# Substitutions in a minibinder against an RHS repeat protein

The target is an RHS repeat domain-containing protein from Halomonas llamarensis.

Target sequence, possibly a single domain: RNDLGHPLAVTGPEGTTAFAYDDTDLPDRPTTMTDAGGATHQRAYNALGQITAQIDCSQQRTTYSYDRHGYLASVTNA

Starting minibinder sequence: SRPLSAATLASLLRFFQGQSMGEVIDFLARLIRGAVSKEDVDKLKEKLAQVAEAAEGESEDEAFEKLAEEFLKLAEELGVPLSVTDS

The two are predicted to dock like this:
């Protein structure tokens, strides 16, 4: 029996945009989006659900760090 | 599949958590651009930008809900059907 209920795809006139959920600690948070043209976008998260990295379709990586109080401390672009 | 609801779309927009609202608006515009003129896409993006500006100071989840609601209203006015598959 699968736990279902996560949106997996949106379909419109341009085609289908698909989402994947690869973070087992945050199963409700999408980690990958593939647009109708096939371009993929990826996100990574820490245990608190805050974004720690993104990779756009051109493979540019942005990373995010947080201080001990949970405030954003730095953003590093590729 | 079923018709895309605002609550469902807002949950998908959590993919963009921590990103600029411009990226969210660009994503939303791409969902419809194949069915409408460039002028209508530009008008839709301008209206969504106004919603994002008005939502400054709200939580990101609240901003996503408001953007999702306005987007679906505009898509309906433009006659663009959108559906979601969740299993």
């Amino acid at each position: 029996r699968n736990d279902l209920g996560h949106p997996l795809a949106v379909t419109g006139p341009e085609g289908t945009t698909a989402f994947a959920y690869d973070d087992t600690d945050l199963p409700d948070r999408p980690t990958t989006m593939t647009d109708a043209g096939g371009a993929t976008h990826q996100r990574a998260y820490n245990a608190l659900g805050q974004i720690t990295a993104q990779i756009d379709c051109s493979q540019q990586r942005t990373t995010y760090s947080y201080d001990r109080h949970g405030y954003l401390a730095s953003v590093t672009n590729a | 599949s079923r018709p895309l609801s605002a609550a469902t779309l807002a949950s998908l927009l959590r993919f963009f958590q921590g990103q600029s609202m411009g990226e969210v608006i660009d994503f939303l515009a791409r969902l419809i651009r194949g069915a409408v003129s460039k002028e209508d896409v530009d008008k839709l993006k301008e209206k969504l930008a106004q919603v994002a500006e008005a939502a400054e100071g709200e939580s990101e989840d609240e901003a996503f809900e408001k953007l999702a609601e306005e987007f679906l209203k505009l898509a309906e006015e433009l006659g663009v059907p959108l559906s979601v598959t969740d299993s």

All structures and binding outcomes here were predicted by computation, and none was measured experimentally.

## Trial 1: R14->T/F15->Y

Once R14->T/F15->Y was made, the predicted interaction with the target was undermined relative to the reference, the best design so far and at this point the starting one. Both positions lay in the binder's first helix. R14 had sat near the like charge of target R29, while F15 had packed against target F19, P30, T31, T32, M33, H41 and R43. The variant could not be placed reliably on the target. A hydroxyl added to so enclosed a ring may have cost more than removing the repulsion gained, but the substitutions were not tested separately.

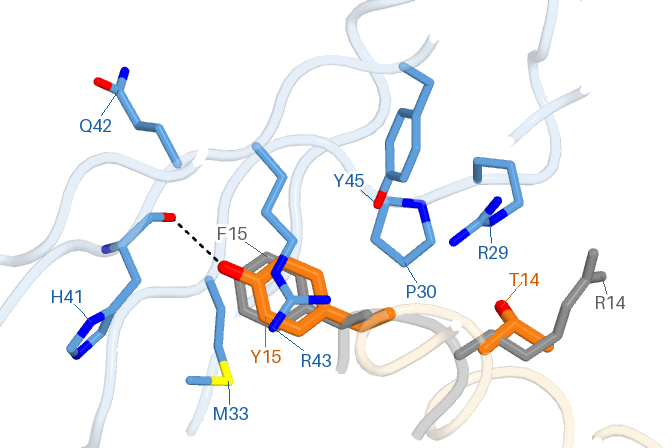
R14->T/F15->Y is shown near target R29, P30, M33, H41 and R43, with old side chains gray, new ones orange and target residues blue. Here and below, any dashes link polar atoms that lie close in one sampled model; the discussion ignores those that don't recur across predictions.

## Trial 2: L4->Y

The predicted verdict on L4->Y was greatly reduced binding. L4, in the binder's N-terminal loop, had made a nonpolar contact with target V10. No dependable complex emerged with tyrosine, whose larger, rigid ring may not have fitted the space that leucine filled.

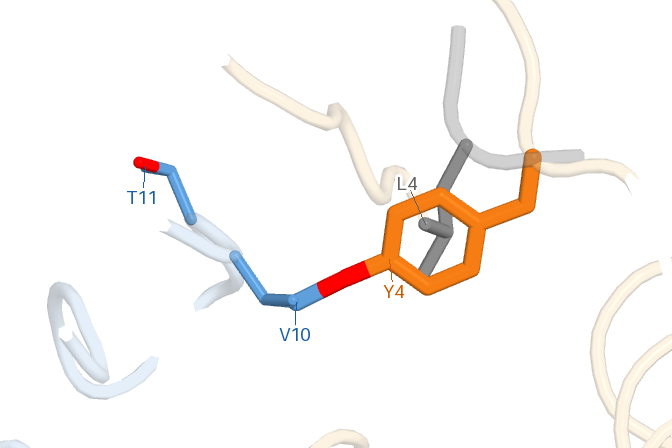
L4->Y is shown with target V10 and T11.

## Trial 3: S87->Q

The binder bearing S87->Q was predicted to stick to the target about as well as the reference, which was retained. The C-terminal serine had only grazed target L8, and the longer glutamine packed against it. Meanwhile, binder F15 lost its contact with target F19 and its backbone hydrogen bond to target R43, perhaps offsetting that gain.

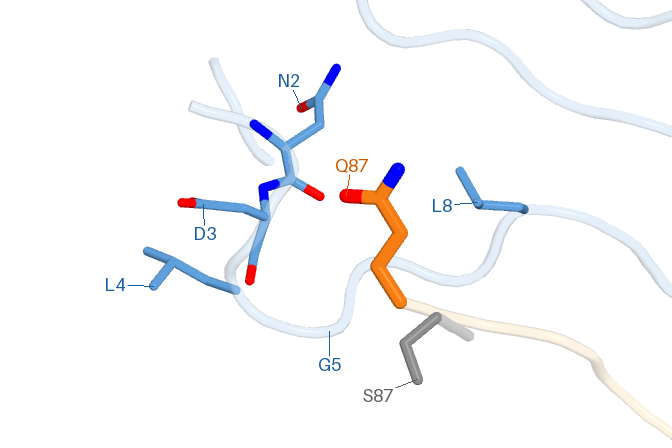
S87->Q is shown with target N2, D3, L4, G5 and L8.

## Trial 4: L12->M

L12->M weakened predicted binding to the target. From the binder's first helix, L12 had rested on target P7 and F19, and the methionine variant had no well-defined binding mode. Both side chains are hydrophobic, so the patch probably favored leucine's branched shape over a flexible, linear one.

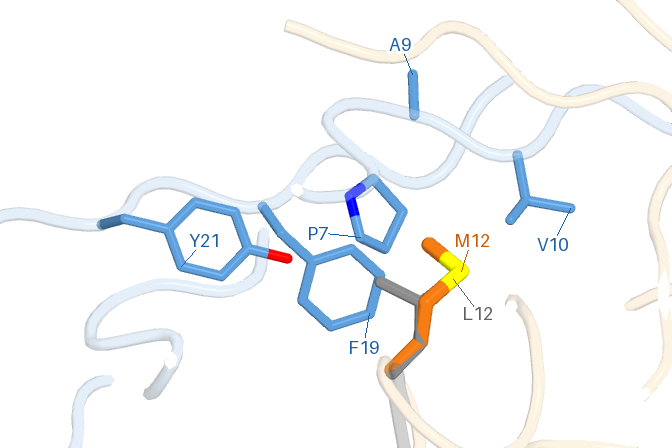
L12->M is shown with target P7, A9, V10, F19 and Y21.

## Trial 5: V84->L/T85->Y

The V84->L/T85->Y variant was expected to bind far less strongly. In the binder's C-terminal strand, V84 had packed against target P7, and T85 had formed backbone hydrogen bonds with target L8 and A9. The variant's placement was uncertain. Two bulkier side chains may have disturbed this strand pairing, although either could have been responsible.

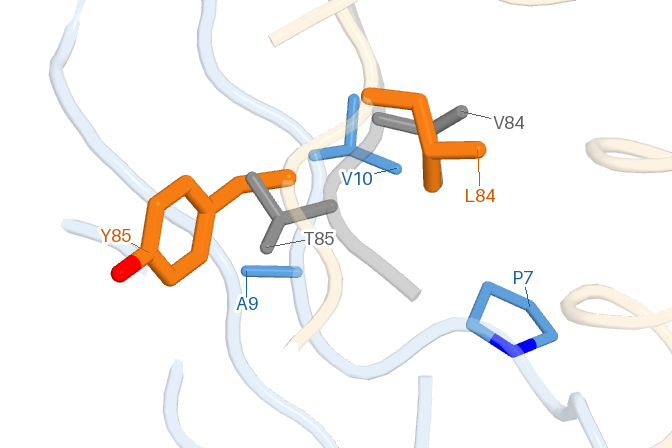
V84->L/T85->Y is shown with target P7, A9 and V10.

## Trial 6: L12->V/S87->M

For predicted binding to the target, L12->V/S87->M was harmful. No trustworthy complex was obtained to compare with the old contacts, those of binder L12 with target P7 and F19 and the faint one of binder S87 with target L8. Valine may have been too short to span the patch. Position 12 was the likelier cause, given trials 3 and 4, but the terminal methionine could not be excluded.

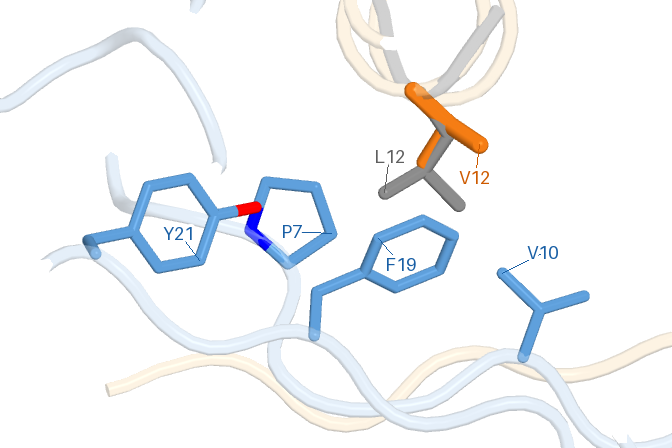
L12->V is shown with target P7, V10, F19 and Y21.

## Trial 7: L12->A/S83->T

With L12->A/S83->T in place, the modelled interaction was weakened. Alanine at binder position 12 still reached target F19 but lost target P7. In the binder's strand, T83 kept the backbone hydrogen bond that serine had made with target T11, and binder F27 gained a contact with target T17. The missing P7 contact was the most plausible cause, consistent with a patch that needed leucine's size as well as its shape.

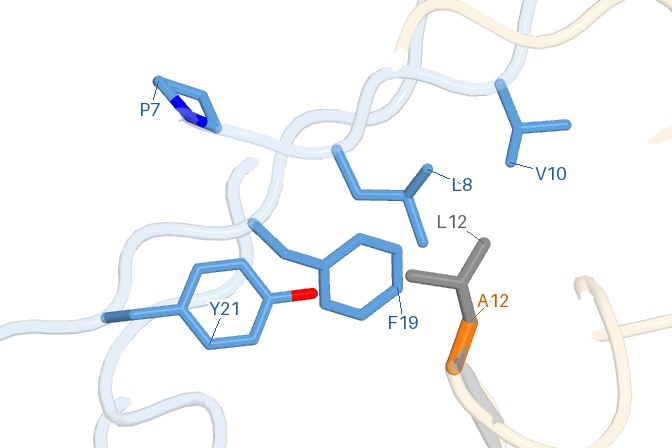
L12->A is shown with target P7, L8, V10, F19 and Y21.

## Trial 8: F27->S

The computed verdict on F27->S was reduced binding. F27, in the binder's second helix, had packed against target M33, whereas serine made no persistent contact with the target. Methionine sits well against aromatic rings, and a small polar side chain presumably left it less covered.

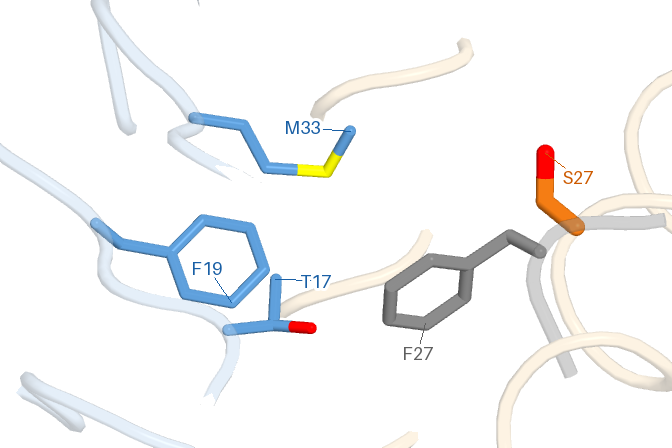
F27->S is shown with target T17, F19 and M33.

## Trial 9: Q17->F/S83->T

The binder bearing Q17->F/S83->T was predicted to hold the target better than the reference, and it became the new reference. In the loop after the binder's first helix, Q17 had hydrogen-bonded to target R29, and F17 packed against that residue instead. An aromatic face can associate favorably with both the aliphatic stem and the charged tip of arginine.

Binder T83, a residue well suited to strands, preserved the backbone bond to target T11. The backbone bond from binder F15 moved from target R43 to Y45. This trial alone could not divide the credit between the substitutions.

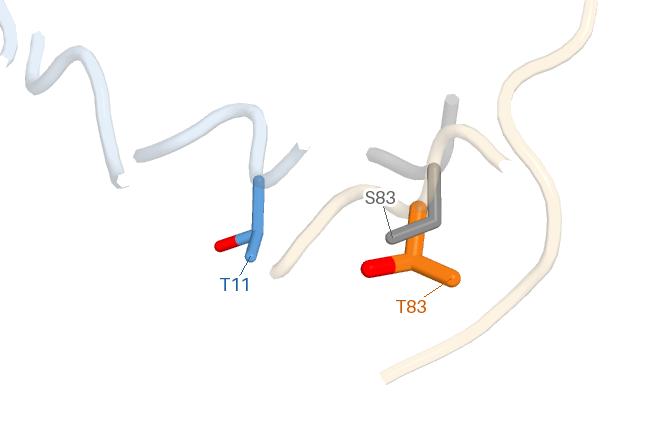
S83->T is shown with target T11.

## Trial 10: A35->G/L82->Y

A35->G/L82->Y strengthened predicted binding, and both substitutions were carried forward. In the loop after the binder's second helix, A35 had packed against target P13, which glycine only brushed. Just before the binder's strand, L82 had made marginal contacts, whereas Y82 lay against target V10, G12 and P13.

Glycine and proline offer good surfaces for a flat ring, and trimming residue 35 may have made room, although neither substitution was isolated. Binder Q19 also gained a hydrogen bond to target R43, and binder S87 a backbone bond to target H6, while binder F27 lost a contact with target F19.

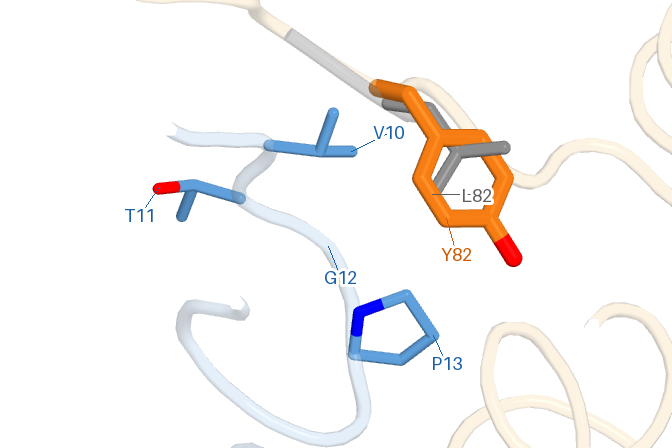
L82->Y is shown with target V10, T11, G12 and P13.

## Trial 11: Q19->A

The Q19->A variant was expected to bind less strongly. From the loop between the binder's first two helices, Q19 had hydrogen-bonded to target R43 and Q54. Alanine, with no polar group, merely skimmed R43. Binder R14 gained a bond to the backbone of target D28, and the backbones of binder F15 and F17 bonded to target R43, but these apparently did not replace the glutamine's contribution.

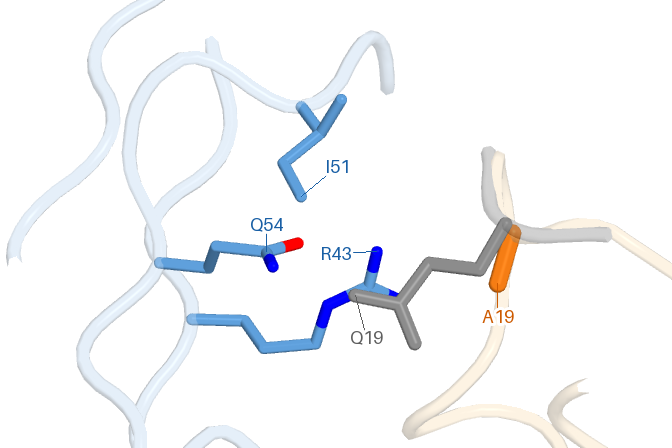
Q19->A is shown with target R43, I51 and Q54.

## Trial 12: Q19->S/G34->F

For predicted binding, Q19->S/G34->F was very harmful, and the binder's position on the target became uncertain. Serine was probably too short to bridge target R43 and Q54 as Q19 had. G34, in the binder loop after the second helix, had made a backbone hydrogen bond to target E14, and phenylalanine may have crowded that site or disfavored a backbone shape open to glycine. Either or both could have contributed.

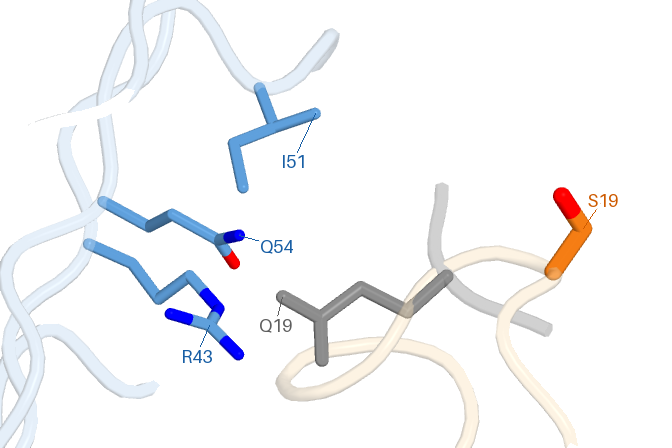
Q19->S is shown with target R43, I51 and Q54.

## Trial 13: D86->M

Once D86->M was made, the predicted interaction was strengthened, and the variant became the reference. At the end of the binder's strand, aspartate had made only glancing contact with target H6, P7 and L8. Methionine packed against H6 and P7, although binder Y82 lost its contact with target V10. A long, uncharged side chain probably covered these rings better than a short carboxylate, which is costly to remove from water.

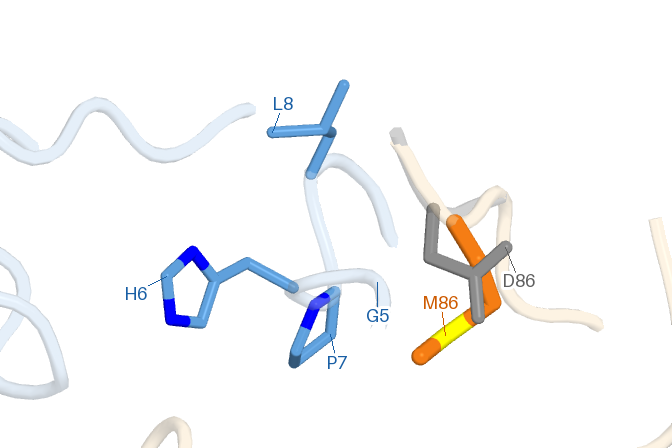
D86->M is shown with target G5, H6, P7 and L8.

## Trial 14: F27->M/S87->Q

The predicted verdict on F27->M/S87->Q was sharply reduced binding. In the current reference, binder F27 covered target T17, F19 and M33, but methionine kept only M33. Binder Q87 retained the backbone pairing with target H6 and the packing on target L8, yet lacked serine's additional bond to the H6 backbone. Binder Q19 also lost its bond to target R43. Because S87->Q had been neutral in an earlier background, position 27 was the stronger suspect.

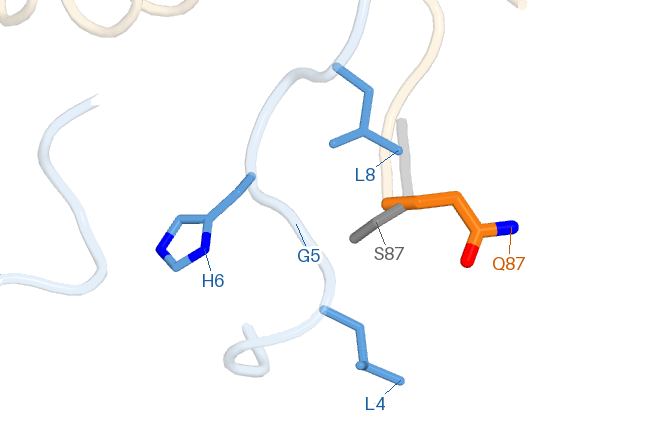
S87->Q is shown with target L4, G5, H6 and L8.

## Trial 15: V84->I

The binder bearing V84->I was predicted to stick far worse than the reference. Isoleucine kept valine's contact with target P7 and also reached target V10, and binder F15 regained target F19. However, binder L4 lost target V10, binder Y82 lost target G12, and binder G34 lost its bond to target E14. One extra methylene group may have displaced its neighbors in a tightly fitted site.

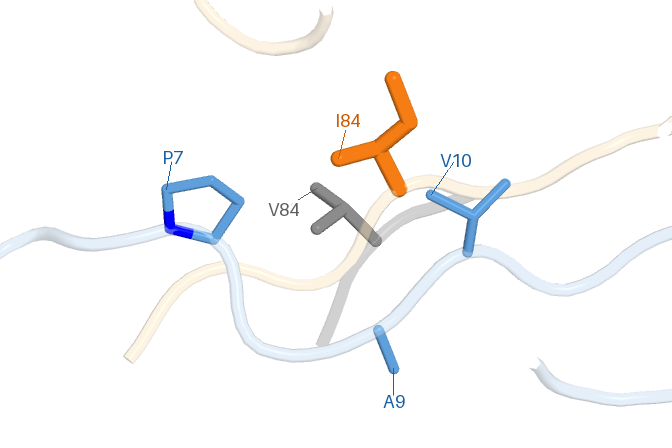
V84->I is shown with target P7, A9 and V10.

## Trial 16: F27->M

F27->M greatly weakened predicted binding. Without the binder's ring over target T17, F19 and M33, no reliable complex was found. This substitution was therefore sufficient for a large loss like that in trial 14. Together with the serine result, it suggested that the site needed a broad, rigid surface and that hydrophobicity alone was not enough.

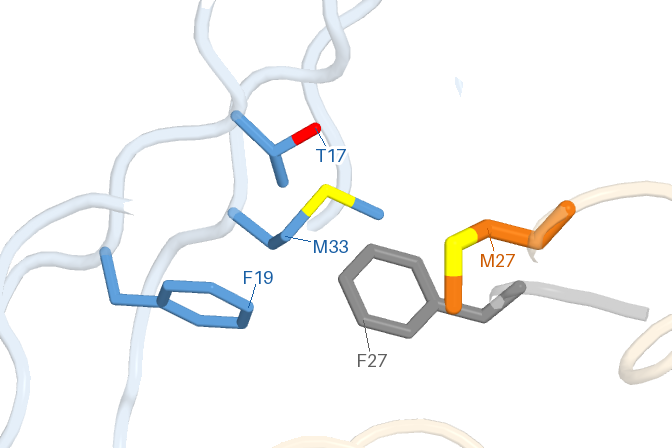
F27->M is shown with target T17, F19 and M33.

## Trial 17: F27->M/Y82->V

The F27->M/Y82->V variant was expected to bind much less strongly. Binder M27 kept only a faint contact with target M33. Binder V82 gave up tyrosine's packing on target G12 and P13 and just grazed target V10 and T11, while binder L31 gained a contact with V10. Since F27->M was already severely damaging alone, the cost of removing the tyrosine could not be judged.

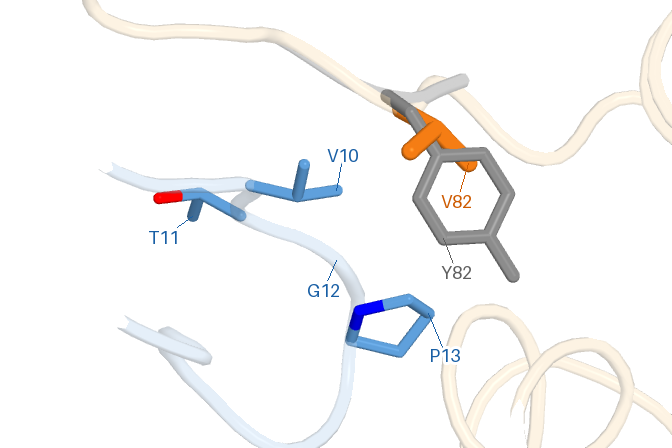
Y82->V is shown with target V10, T11, G12 and P13.

## Trial 18: F17->Q

For predicted binding, F17->Q was strongly harmful. Restoring the binder's original glutamine recovered the hydrogen bond to target R29 and kept some packing against it, so the listed contacts did not explain the loss. The ring may have offered a better surface for arginine or steadied the loop. Because binder T83 remained, this reversal supported F17 as a major contributor to the gain in trial 9.

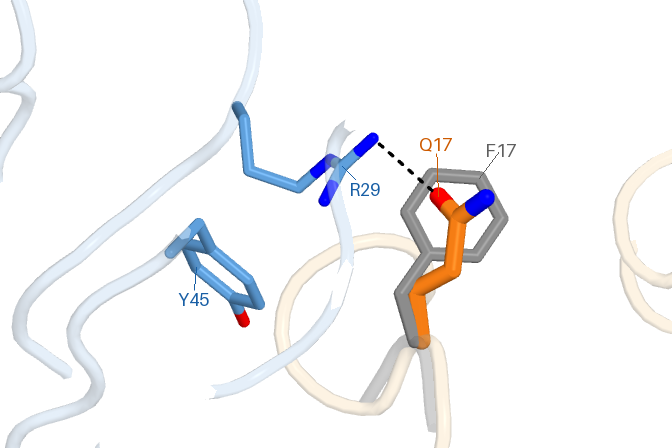
F17->Q is shown with target R29 and Y45.

## Trial 19: L31->D/V84->L

Once L31->D/V84->L was made, the modelled interaction was severely undermined. In the binder's second helix, D31 stayed only loosely in touch with target P13, E14 and T17, much as leucine had, but brought a negative charge near E14. Binder L84 still packed against target P7.

Elsewhere, binder F17 lost its packing on target R29, and binder F15 lost target T31 and switched its backbone bond from target Y45 to R43. New contacts of binder Y82 with target V10 and binder T85 with target A9 apparently did not compensate. Both the added charge and crowding at position 84 were plausible causes.

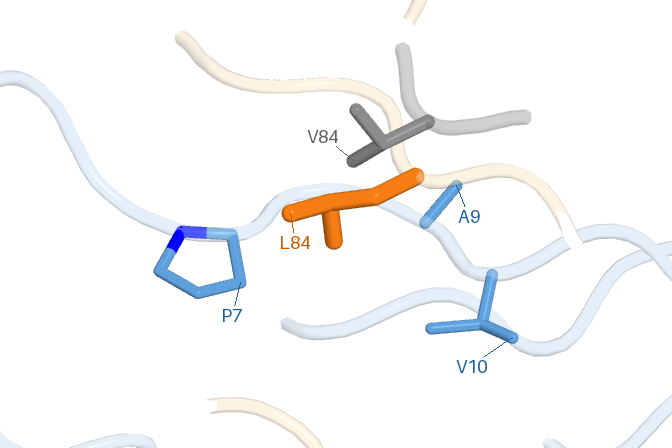
V84->L is shown with target P7, A9 and V10.

## The best design

The best design was the reference established in trial 13, carrying Q17->F/A35->G/L82->Y/S83->T/D86->M. It was predicted to bind far better than the starting design, with a confidently modelled interface.

Final sequence: SRPLSAATLASLLRFFFGQSMGEVIDFLARLIRGGVSKEDVDKLKEKLAQVAEAAEGESEDEAFEKLAEEFLKLAEELGVPYTVTMS

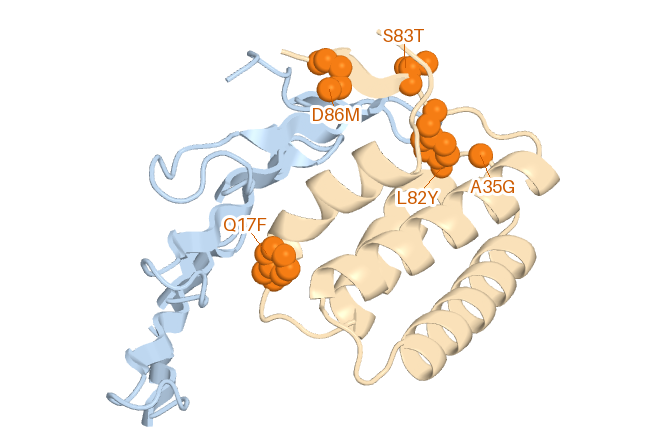
The whole final complex is shown with the target pale blue, the binder pale orange and the side chains that differ from the start as orange spheres.

## What this target wants from a binder

The predictions favored a binder with closely fitted hydrophobic side chains: L4 on target V10, L12 on target P7 and F19, and V84 on target P7. Aromatic rings suited the broader surfaces, with binder F17 against target R29 and binder F27 over target T17, F19 and M33. Binder F15, amid target P30 to M33, H41 and R43, and binder Y82, over target G12 and P13, also belonged to the favored interface, although neither was tested alone.

Polar contacts completed the site. Binder T83, T85 and S87 paired through their backbones with the target segment from H6 to T11, with the uncharged binder M86 covering target H6 and P7. Binder Q19 supplied a long hydrogen-bonding side chain for target R43 and Q54, while binder R33 and G34 engaged target E14 through a salt bridge and a backbone bond.

The predictions disfavored enlarging binder positions 4 or 84, replacing leucine at 12, removing the rings at 17 or 27, and shortening Q19. Evidence against tyrosine at 15 or 85, aspartate at 31 and phenylalanine at 34 came only from paired substitutions. The clearest predicted gains came with larger nonpolar or aromatic side chains at loosely packed or polar contacts, whereas well-fitted positions resisted even conservative substitutions.